# Designing a nanobody against a PqqD family protein

The target is a PqqD family protein, or one domain of it, from an Acidimicrobiia bacterium. Its site spans helices, strands and loops, with many acidic side chains alongside basic and hydrophobic ones.

Target sequence: MTKVGPTAEHLIETEVGGDISLYDPTSERVVVLNATASDIWRLCDGEQTLDEVIDLIAKAYDQRPDEIRPHVTTTIEQFREEGFLVS

Starting nanobody: EVQLVESGGGVVQPGGSLRLSCVASRITSDTLYAAWYRQTPGNQRDWLATILGEDRAVYADSVKGRFTVSRDNAKNTVYLQMNSLRPEDTALYYCRDTRTGYWGQGTLVTVSS

Predicted starting complex, target first:
Amino acid sequence: MTKVGPTAEHLIETEVGGDISLYDPTSERVVVLNATASDIWRLCDGEQTLDEVIDLIAKAYDQRPDEIRPHVTTTIEQFREEGFLVS
Amino acid sequence: EVQLVESGGGVVQPGGSLRLSCVASRITSDTLYAAWYRQTPGNQRDWLATILGEDRAVYADSVKGRFTVSRDNAKNTVYLQMNSLRPEDTALYYCRDTRTGYWGQGTLVTVSS
Repeated sequence: MTKVGPTAEHLIETEVGGDISLYDPTSERVVVLNATASDIWRLCDGEQTLDEVIDLIAKAYDQRPDEIRPHVTTTIEQFREEGFLVS
Repeated sequence: EVQLVESGGGVVQPGGSLRLSCVASRITSDTLYAAWYRQTPGNQRDWLATILGEDRAVYADSVKGRFTVSRDNAKNTVYLQMNSLRPEDTALYYCRDTRTGYWGQGTLVTVSS
């Protein structure tokens, strides 16, 4: 099973009120993650599969895994498209 | 390079409690994100808990309701409060920096009468 992450080392993270802001110094872009995207980000640690991240987020938000699967999947795909994850 | 030091392990009777600490140095962000794992001889490391935002955390089913993670950013420290300990909780406990993947050396917890 393919693990999600880890996160790219060059990103600089700042946290305010549980929301993560990512600064990419190579592109000078700032990306602000909302609360759920921030928690998904925290679980992209290279030790969890996509299904495991989905299950954990479902537990964290008291939701069924199938209800949140599309959101978690899309968020991780966006992280990958941006180059924010090693894998 | 990030450095993690776990402490607080020891010998405790079944039903007892321990609080583990994971102190980080040389971190590159203003917030420590850590997960707790444990390992028994001959087995893979088992994930136990990950700290999330705004007091949220997620736990493996085997420890949910008994273990609690918390964080003190001023001290670059993450804690694992372990209650209602059982003999099967005997293990070497590790914290892991989820950004860099660095592991500490571990702290031993023995639950025995």

Every structure and binding effect here is a computed prediction, untested by experiment. Numbering is sequential along each chain. All substitutions are in the nanobody, and each mutant is compared with the parent sequence, the best design up to that point.

## Val58→Ile and Arg99→Tyr

What happens with Val58→Ile in CDR2 and Arg99→Tyr in CDR3? The pair is predicted to diminish binding greatly. Ile58 keeps valine's contacts with target Leu56 and Ala60 and also reaches Lys59. Tyr99 still touches target Glu13, but gives up arginine's salt bridge to it and hydrogen bond to the target's Leu11 backbone. The missing charge is a plausible cause, though neither substitution is tested alone.

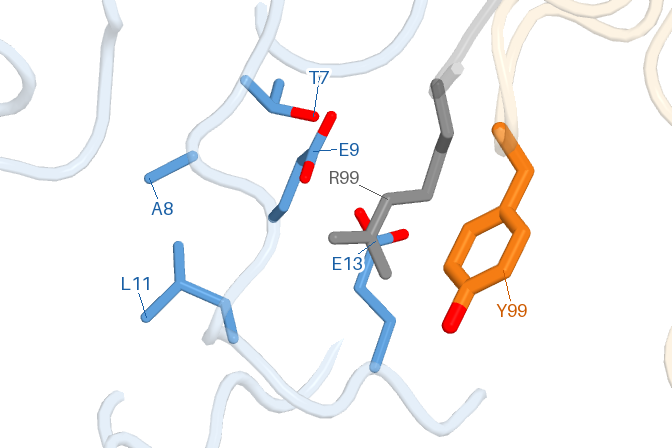
Arg99→Tyr near target Leu11 and Glu13, with the old side chain gray, the new one orange and target residues blue. The close-ups each come from a single predicted structure, whose polar contacts are dashed; only those that persist from model to model count as bonds in the text.

## Leu52→Ala and Arg99→Glu

How does the parent fare with Leu52→Ala in CDR2 and Arg99→Glu? A large loss is predicted, and the mutant cannot be placed reliably on the target. Alanine probably falls short of target Asp39, Arg42 and Leu43, which leucine rests against, while Glu99 would put a negative charge beside target Glu13.

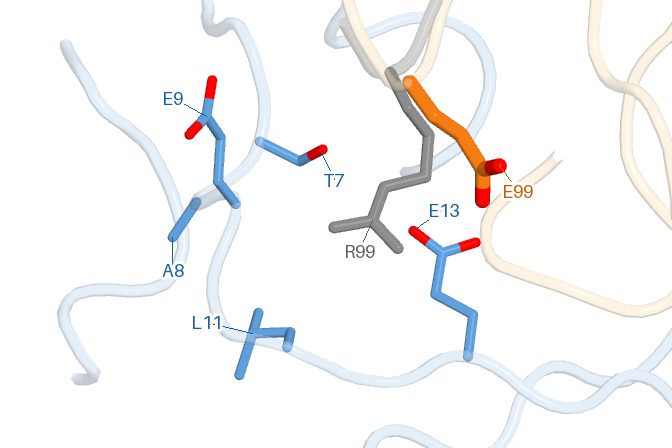
Arg99→Glu, overlaid on the parent's pose, near target Leu11 and Glu13.

## Thr50→Gly and Gly53→Phe

What follows from Thr50→Gly and Gly53→Phe, both in CDR2? This mutant is expected to be a much weaker binder, with no dependable bound arrangement. Gly50 removes the side chain that touches target Leu43. The backbone of Gly53 hydrogen-bonds to target Asp39, and a phenyl ring may crowd that close approach.

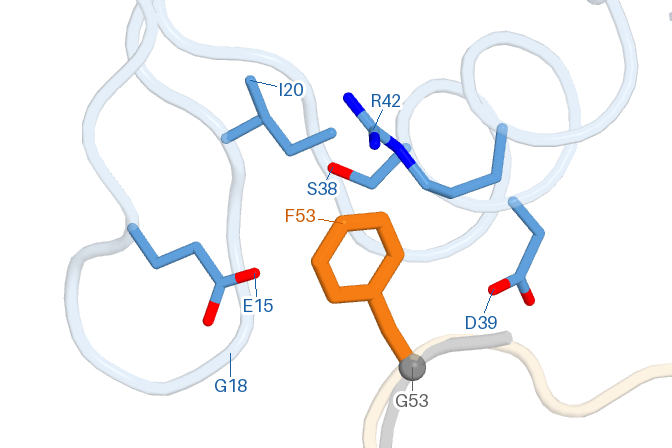
Gly53→Phe near target Ile20, Asp39 and Arg42.

## Thr31→Pro, Leu52→His and Val58→Gly

What if Thr31→Pro in CDR1 accompanies Leu52→His and Val58→Gly? The predicted effect is strongly negative, and the pose becomes uncertain. Proline lacks the hydroxyl of Thr31, which hydrogen-bonds to target Glu15. His52 is more polar than leucine, and Gly58 offers no side chain to target Leu56 and Ala60. Any of these could contribute.

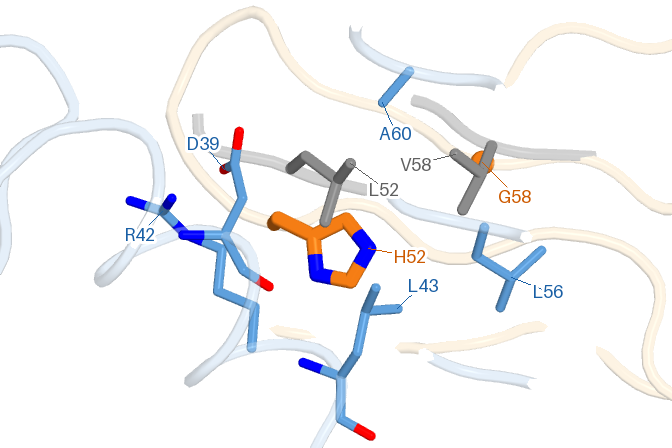
Leu52→His and Val58→Gly, overlaid on the parent's pose, near target Asp39, Leu43, Leu56 and Ala60.

## Arg96→Asn and Arg99→Lys

How do the CDR3 substitutions Arg96→Asn and Arg99→Lys affect binding? They are predicted to boost it. Asn96 keeps the hydrogen bond to the target's Asp45 backbone but drops the salt bridges to Asp45 and Glu47. Lys99 preserves the bridge to target Glu13 and trades the bond to Leu11 for bonds to Thr7 and the Ala8 backbone.

Nanobody Thr98 also gains a backbone pairing with target Thr7. A closer fit to this loop may outweigh the lost bridges and the hydrogen bonds that nanobody Tyr33 and Arg56 give up. This mutant becomes the parent.

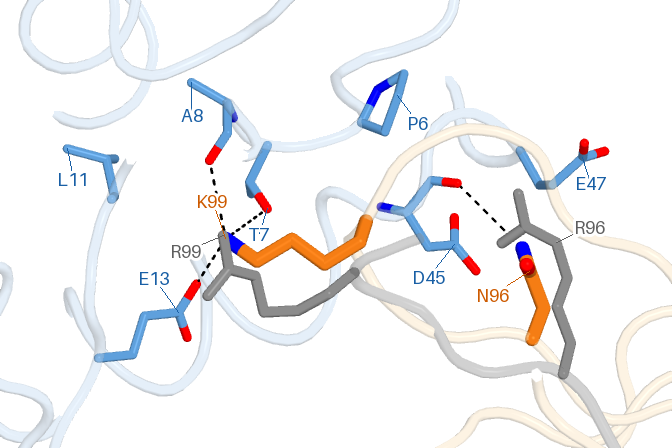
Arg96→Asn and Arg99→Lys near target Thr7, Ala8, Glu13, Asp45 and Glu47.

## Leu52→Lys and Glu54→Asn

What comes of Leu52→Lys and Glu54→Asn in CDR2? The nanobody is predicted to bind far worse, and no trustworthy pose emerges. Glu54 only grazes target Gly17 and Gly18, so position 52 is the likelier cause. Lysine might pair with target Asp39, but would also bring charge beside Arg42 and hydrophobic Leu43.

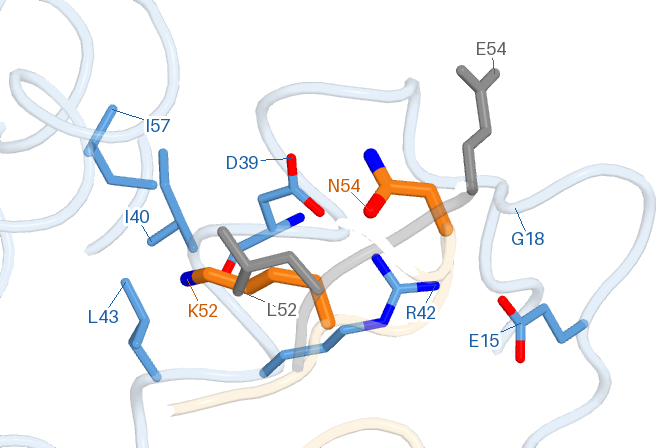
Leu52→Lys and Glu54→Asn, overlaid on the parent's pose, near target Gly18, Asp39, Arg42 and Leu43.

## Arg56→Asn, Val58→Phe and Asn96→Arg

Where do Arg56→Asn and Val58→Phe in CDR2, together with Asn96→Arg, lead? They bring a large predicted loss and leave the binding geometry unresolved. Asn56 cannot form arginine's salt bridge with target Asp39, and Phe58 may fit poorly against target Leu56 and Ala60. Arg96 is less suspect, since the starting design accommodates it beside target Asp45.

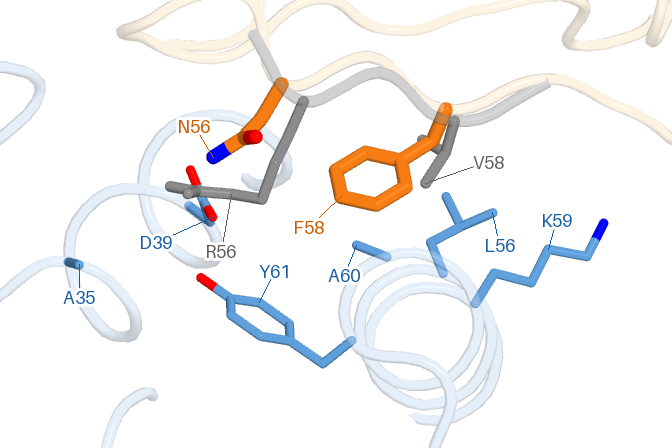
Arg56→Asn and Val58→Phe, overlaid on the parent's pose, near target Asp39, Leu56, Ala60 and Tyr61.

## Asp30→Lys and Asn96→Lys

What do Asp30→Lys in CDR1 and Asn96→Lys do? They are predicted to diminish binding sharply. Lys96 keeps the bond to the target's Asp45 backbone and adds a salt bridge with Glu47. However, Lys30 makes no lasting contact, whereas aspartate touches target Thr14 and bonds to the Glu15 backbone. Nanobody Thr98 also lets go of target Thr7. Added positive charge seems insufficient here, even on an acidic surface.

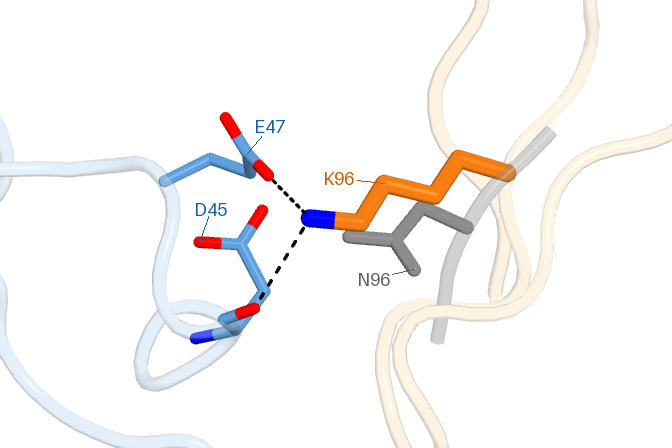
Asn96→Lys near target Asp45 and Glu47.

## Tyr33→Val, Leu52→Trp and Gly53→Glu

How does Tyr33→Val in CDR1 work out with Leu52→Trp and Gly53→Glu? A much weaker binder is expected, with no convincing placement on the target. Valine removes the ring that lies against target Arg42. Tryptophan may not fit leucine's space, and Glu53 would bring an acid close to target Asp39.

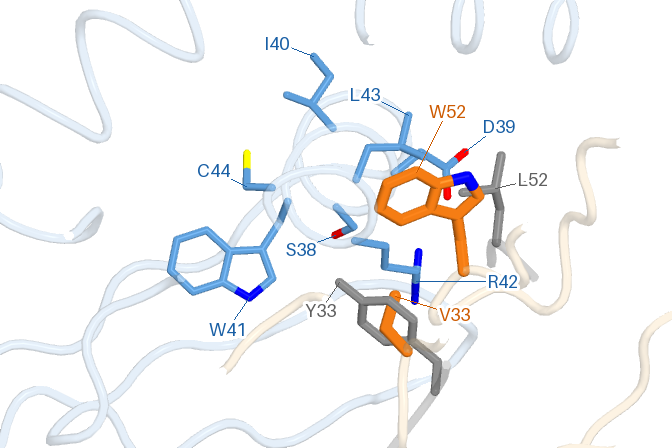
Tyr33→Val and Leu52→Trp, overlaid on the parent's pose, near target Asp39, Arg42 and Leu43.

## Thr31→Lys, Leu52→Trp and Asp97→His

And if Leu52→Trp comes with Thr31→Lys and, in CDR3, Asp97→His? The predicted effect is strongly negative, with the pose in doubt. Thr31 rests on target Thr14 and Glu15, while Asp97 only brushes target Asp45. Trp52 is shared with the previous mutant, which suggests a poor fit against the target helix without proving it.

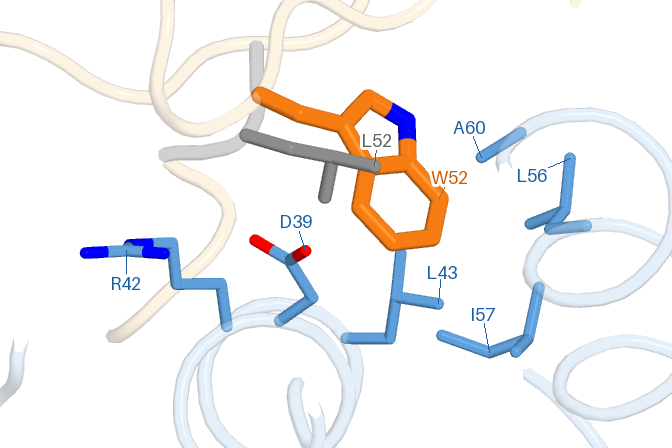
Leu52→Trp near target Asp39, Arg42 and Leu43.

## Tyr33→Asn, Leu52→Ile and Val58→Leu

What is the effect of Tyr33→Asn, Leu52→Ile and Val58→Leu? This mutant is predicted to bind far worse and has no reliable pose. Asn33 removes the ring beside target Arg42. The other substitutions stay hydrophobic but change branching, so exact shape may matter against the target helices.

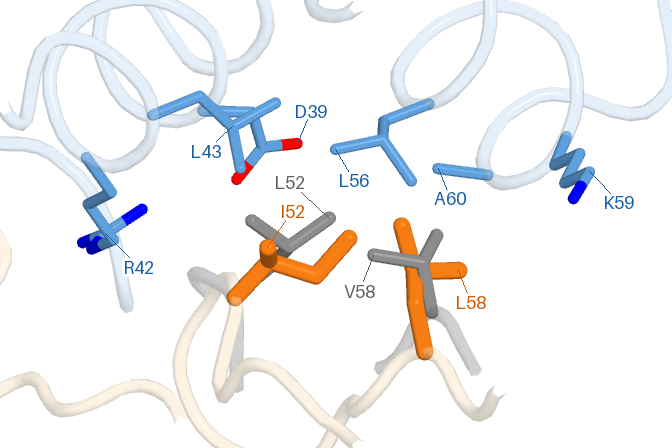
Leu52→Ile and Val58→Leu near target Arg42, Leu43, Leu56 and Ala60.

## Asp30→Ser and Thr100→Gly

What changes with Asp30→Ser and, in CDR3, Thr100→Gly? The pair gives a predicted gain. Ser30 still touches target Thr14, but its hydrogen bonding moves from the target's Glu15 backbone to that of Glu13, and nanobody Ser29 settles against Glu13 too. A small, neutral residue probably suits this acidic strand. Position 100 stays peripheral, near target Pro6, though glycine could contribute through loop flexibility. Both substitutions carry forward.

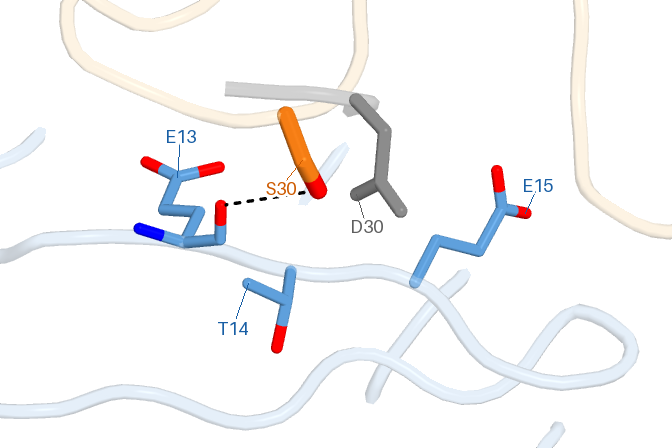
Asp30→Ser near target Glu13, Thr14 and Glu15.

## Thr28→Pro, Tyr33→Asn and Asn96→Arg

How does Thr28→Pro in CDR1 combine with Tyr33→Asn and Asn96→Arg? The mutant is expected to be a stronger binder and becomes the parent. Asn33 exchanges tyrosine's contacts with target Ile20 and Arg42 for a hydrogen bond to Glu13. Asn96 has only faint contacts in the preceding design, whereas Arg96 bonds to the target's Asp45 backbone and forms a salt bridge with Glu47. Pro28, like threonine, only skims target Ile12.

The new polar contacts may outweigh some lost between CDR3 and target Thr7. Asn33 and Arg96 each appear in earlier losing mutants, so their value seems to depend on the accompanying residues.

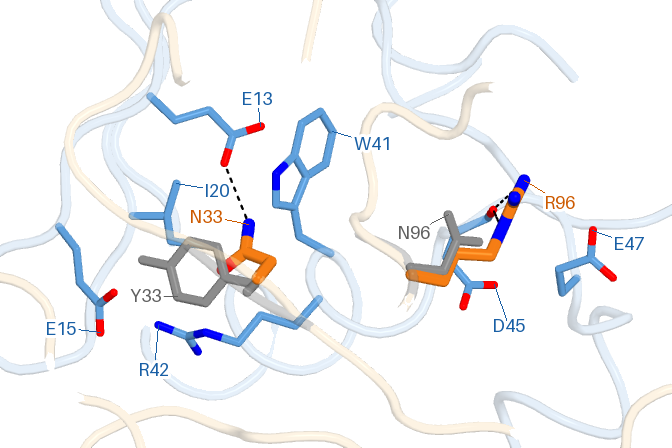
Tyr33→Asn and Asn96→Arg near target Glu13, Arg42, Asp45 and Glu47.

## Thr31→Ser and Val58→His

What results from Thr31→Ser and Val58→His? A large loss is predicted, and the bound arrangement is unclear. Serine removes a methyl group from a residue touching target Glu15. Histidine puts a polar ring where valine meets target Lys59 and Ala60, perhaps the greater disturbance.

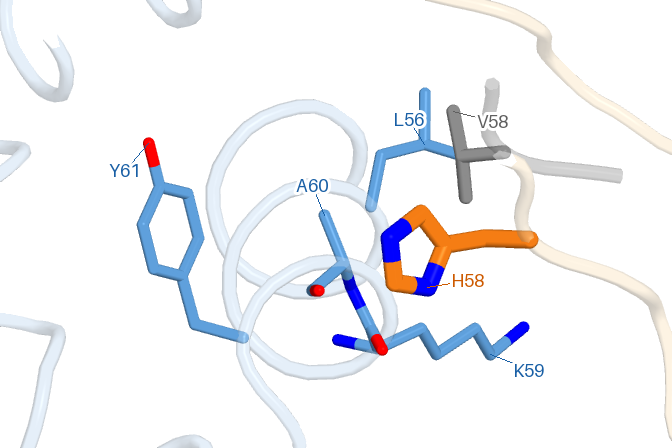
Val58→His near target Leu56, Lys59 and Ala60.

## Ser29→Gly and Asp97→Val

What about Ser29→Gly in CDR1 with Asp97→Val? Predicted binding is essentially unchanged, so the parent stays. Gly29 loses serine's bond to the target's Glu13 backbone, and Val97 loses a marginal contact with target Asp45. Nanobody Asn33 switches from target Glu13 to Arg42, while Leu52 regains contact with target Arg42 and Leu43. These shifts may offset one another.

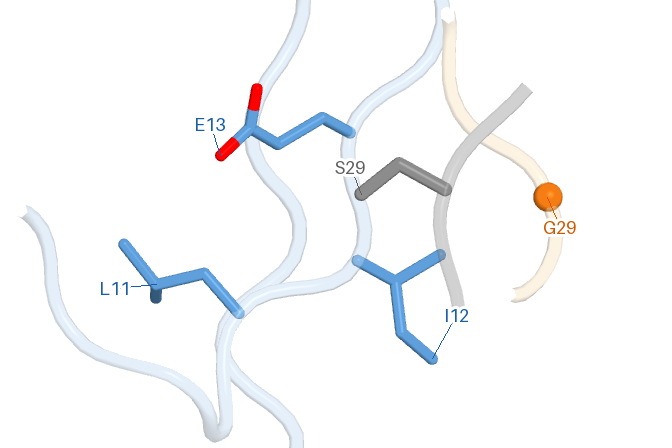
Ser29→Gly near target Leu11, Ile12 and Glu13.

## Leu52→Thr and Tyr59→Leu

How do Leu52→Thr and Tyr59→Leu in CDR2 fare? They are predicted to diminish binding greatly, leaving no credible pose. Nanobody Tyr59 scarcely meets target Lys59, so suspicion falls on the shorter, polar Thr52 beside target Asp39, although Tyr59 could also support the nanobody's fold.

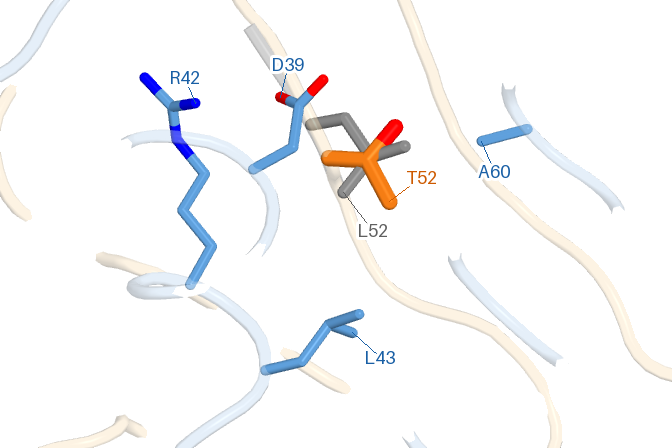
Leu52→Thr near target Asp39, Arg42 and Leu43.

## What this target wants from a binder

The best design carries Thr28→Pro, Asp30→Ser, Tyr33→Asn, Arg99→Lys and Thr100→Gly, with position 96 back to arginine. Its interface is modelled with confidence, and it is predicted to bind far better than the starting nanobody.

Final sequence: EVQLVESGGGVVQPGGSLRLSCVASRIPSSTLNAAWYRQTPGNQRDWLATILGEDRAVYADSVKGRFTVSRDNAKNTVYLQMNSLRPEDTALYYCRDTKGGYWGQGTLVTVSS

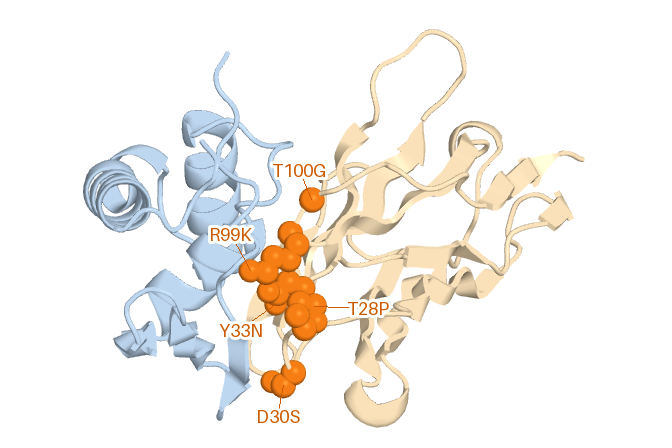
The final complex, with the target pale blue, the nanobody pale orange and side chains that differ from the start as orange spheres.

In CDR1, the predictions favor small, neutral polar residues along the target's acidic strand: Ser30 and Asn33 at Glu13, and Thr31 at Glu15. In CDR3, they favor Lys99 facing target Glu13 and, in the final setting, Arg96 facing Asp45 and Glu47, with Thr98 pairing with the target's Thr7 backbone.

Against the helices, they favor keeping CDR2 intact: Thr50 on target Leu43, Leu52, Gly53 and Arg56 around target Asp39, and compact, hydrophobic Val58 beside target Ala60. The framework adds Trp47 on target Leu56, and salt bridges from Asp61 to target Lys59 and Arg71 to target Glu15.

The predictions disfavor replacing Leu52 or Val58, even conservatively, adding a side chain at 53, removing the positive charge at 99, or placing lysine at 30. Since every mutant combines substitutions, these preferences are inferred from patterns, and no single residue's effect is established.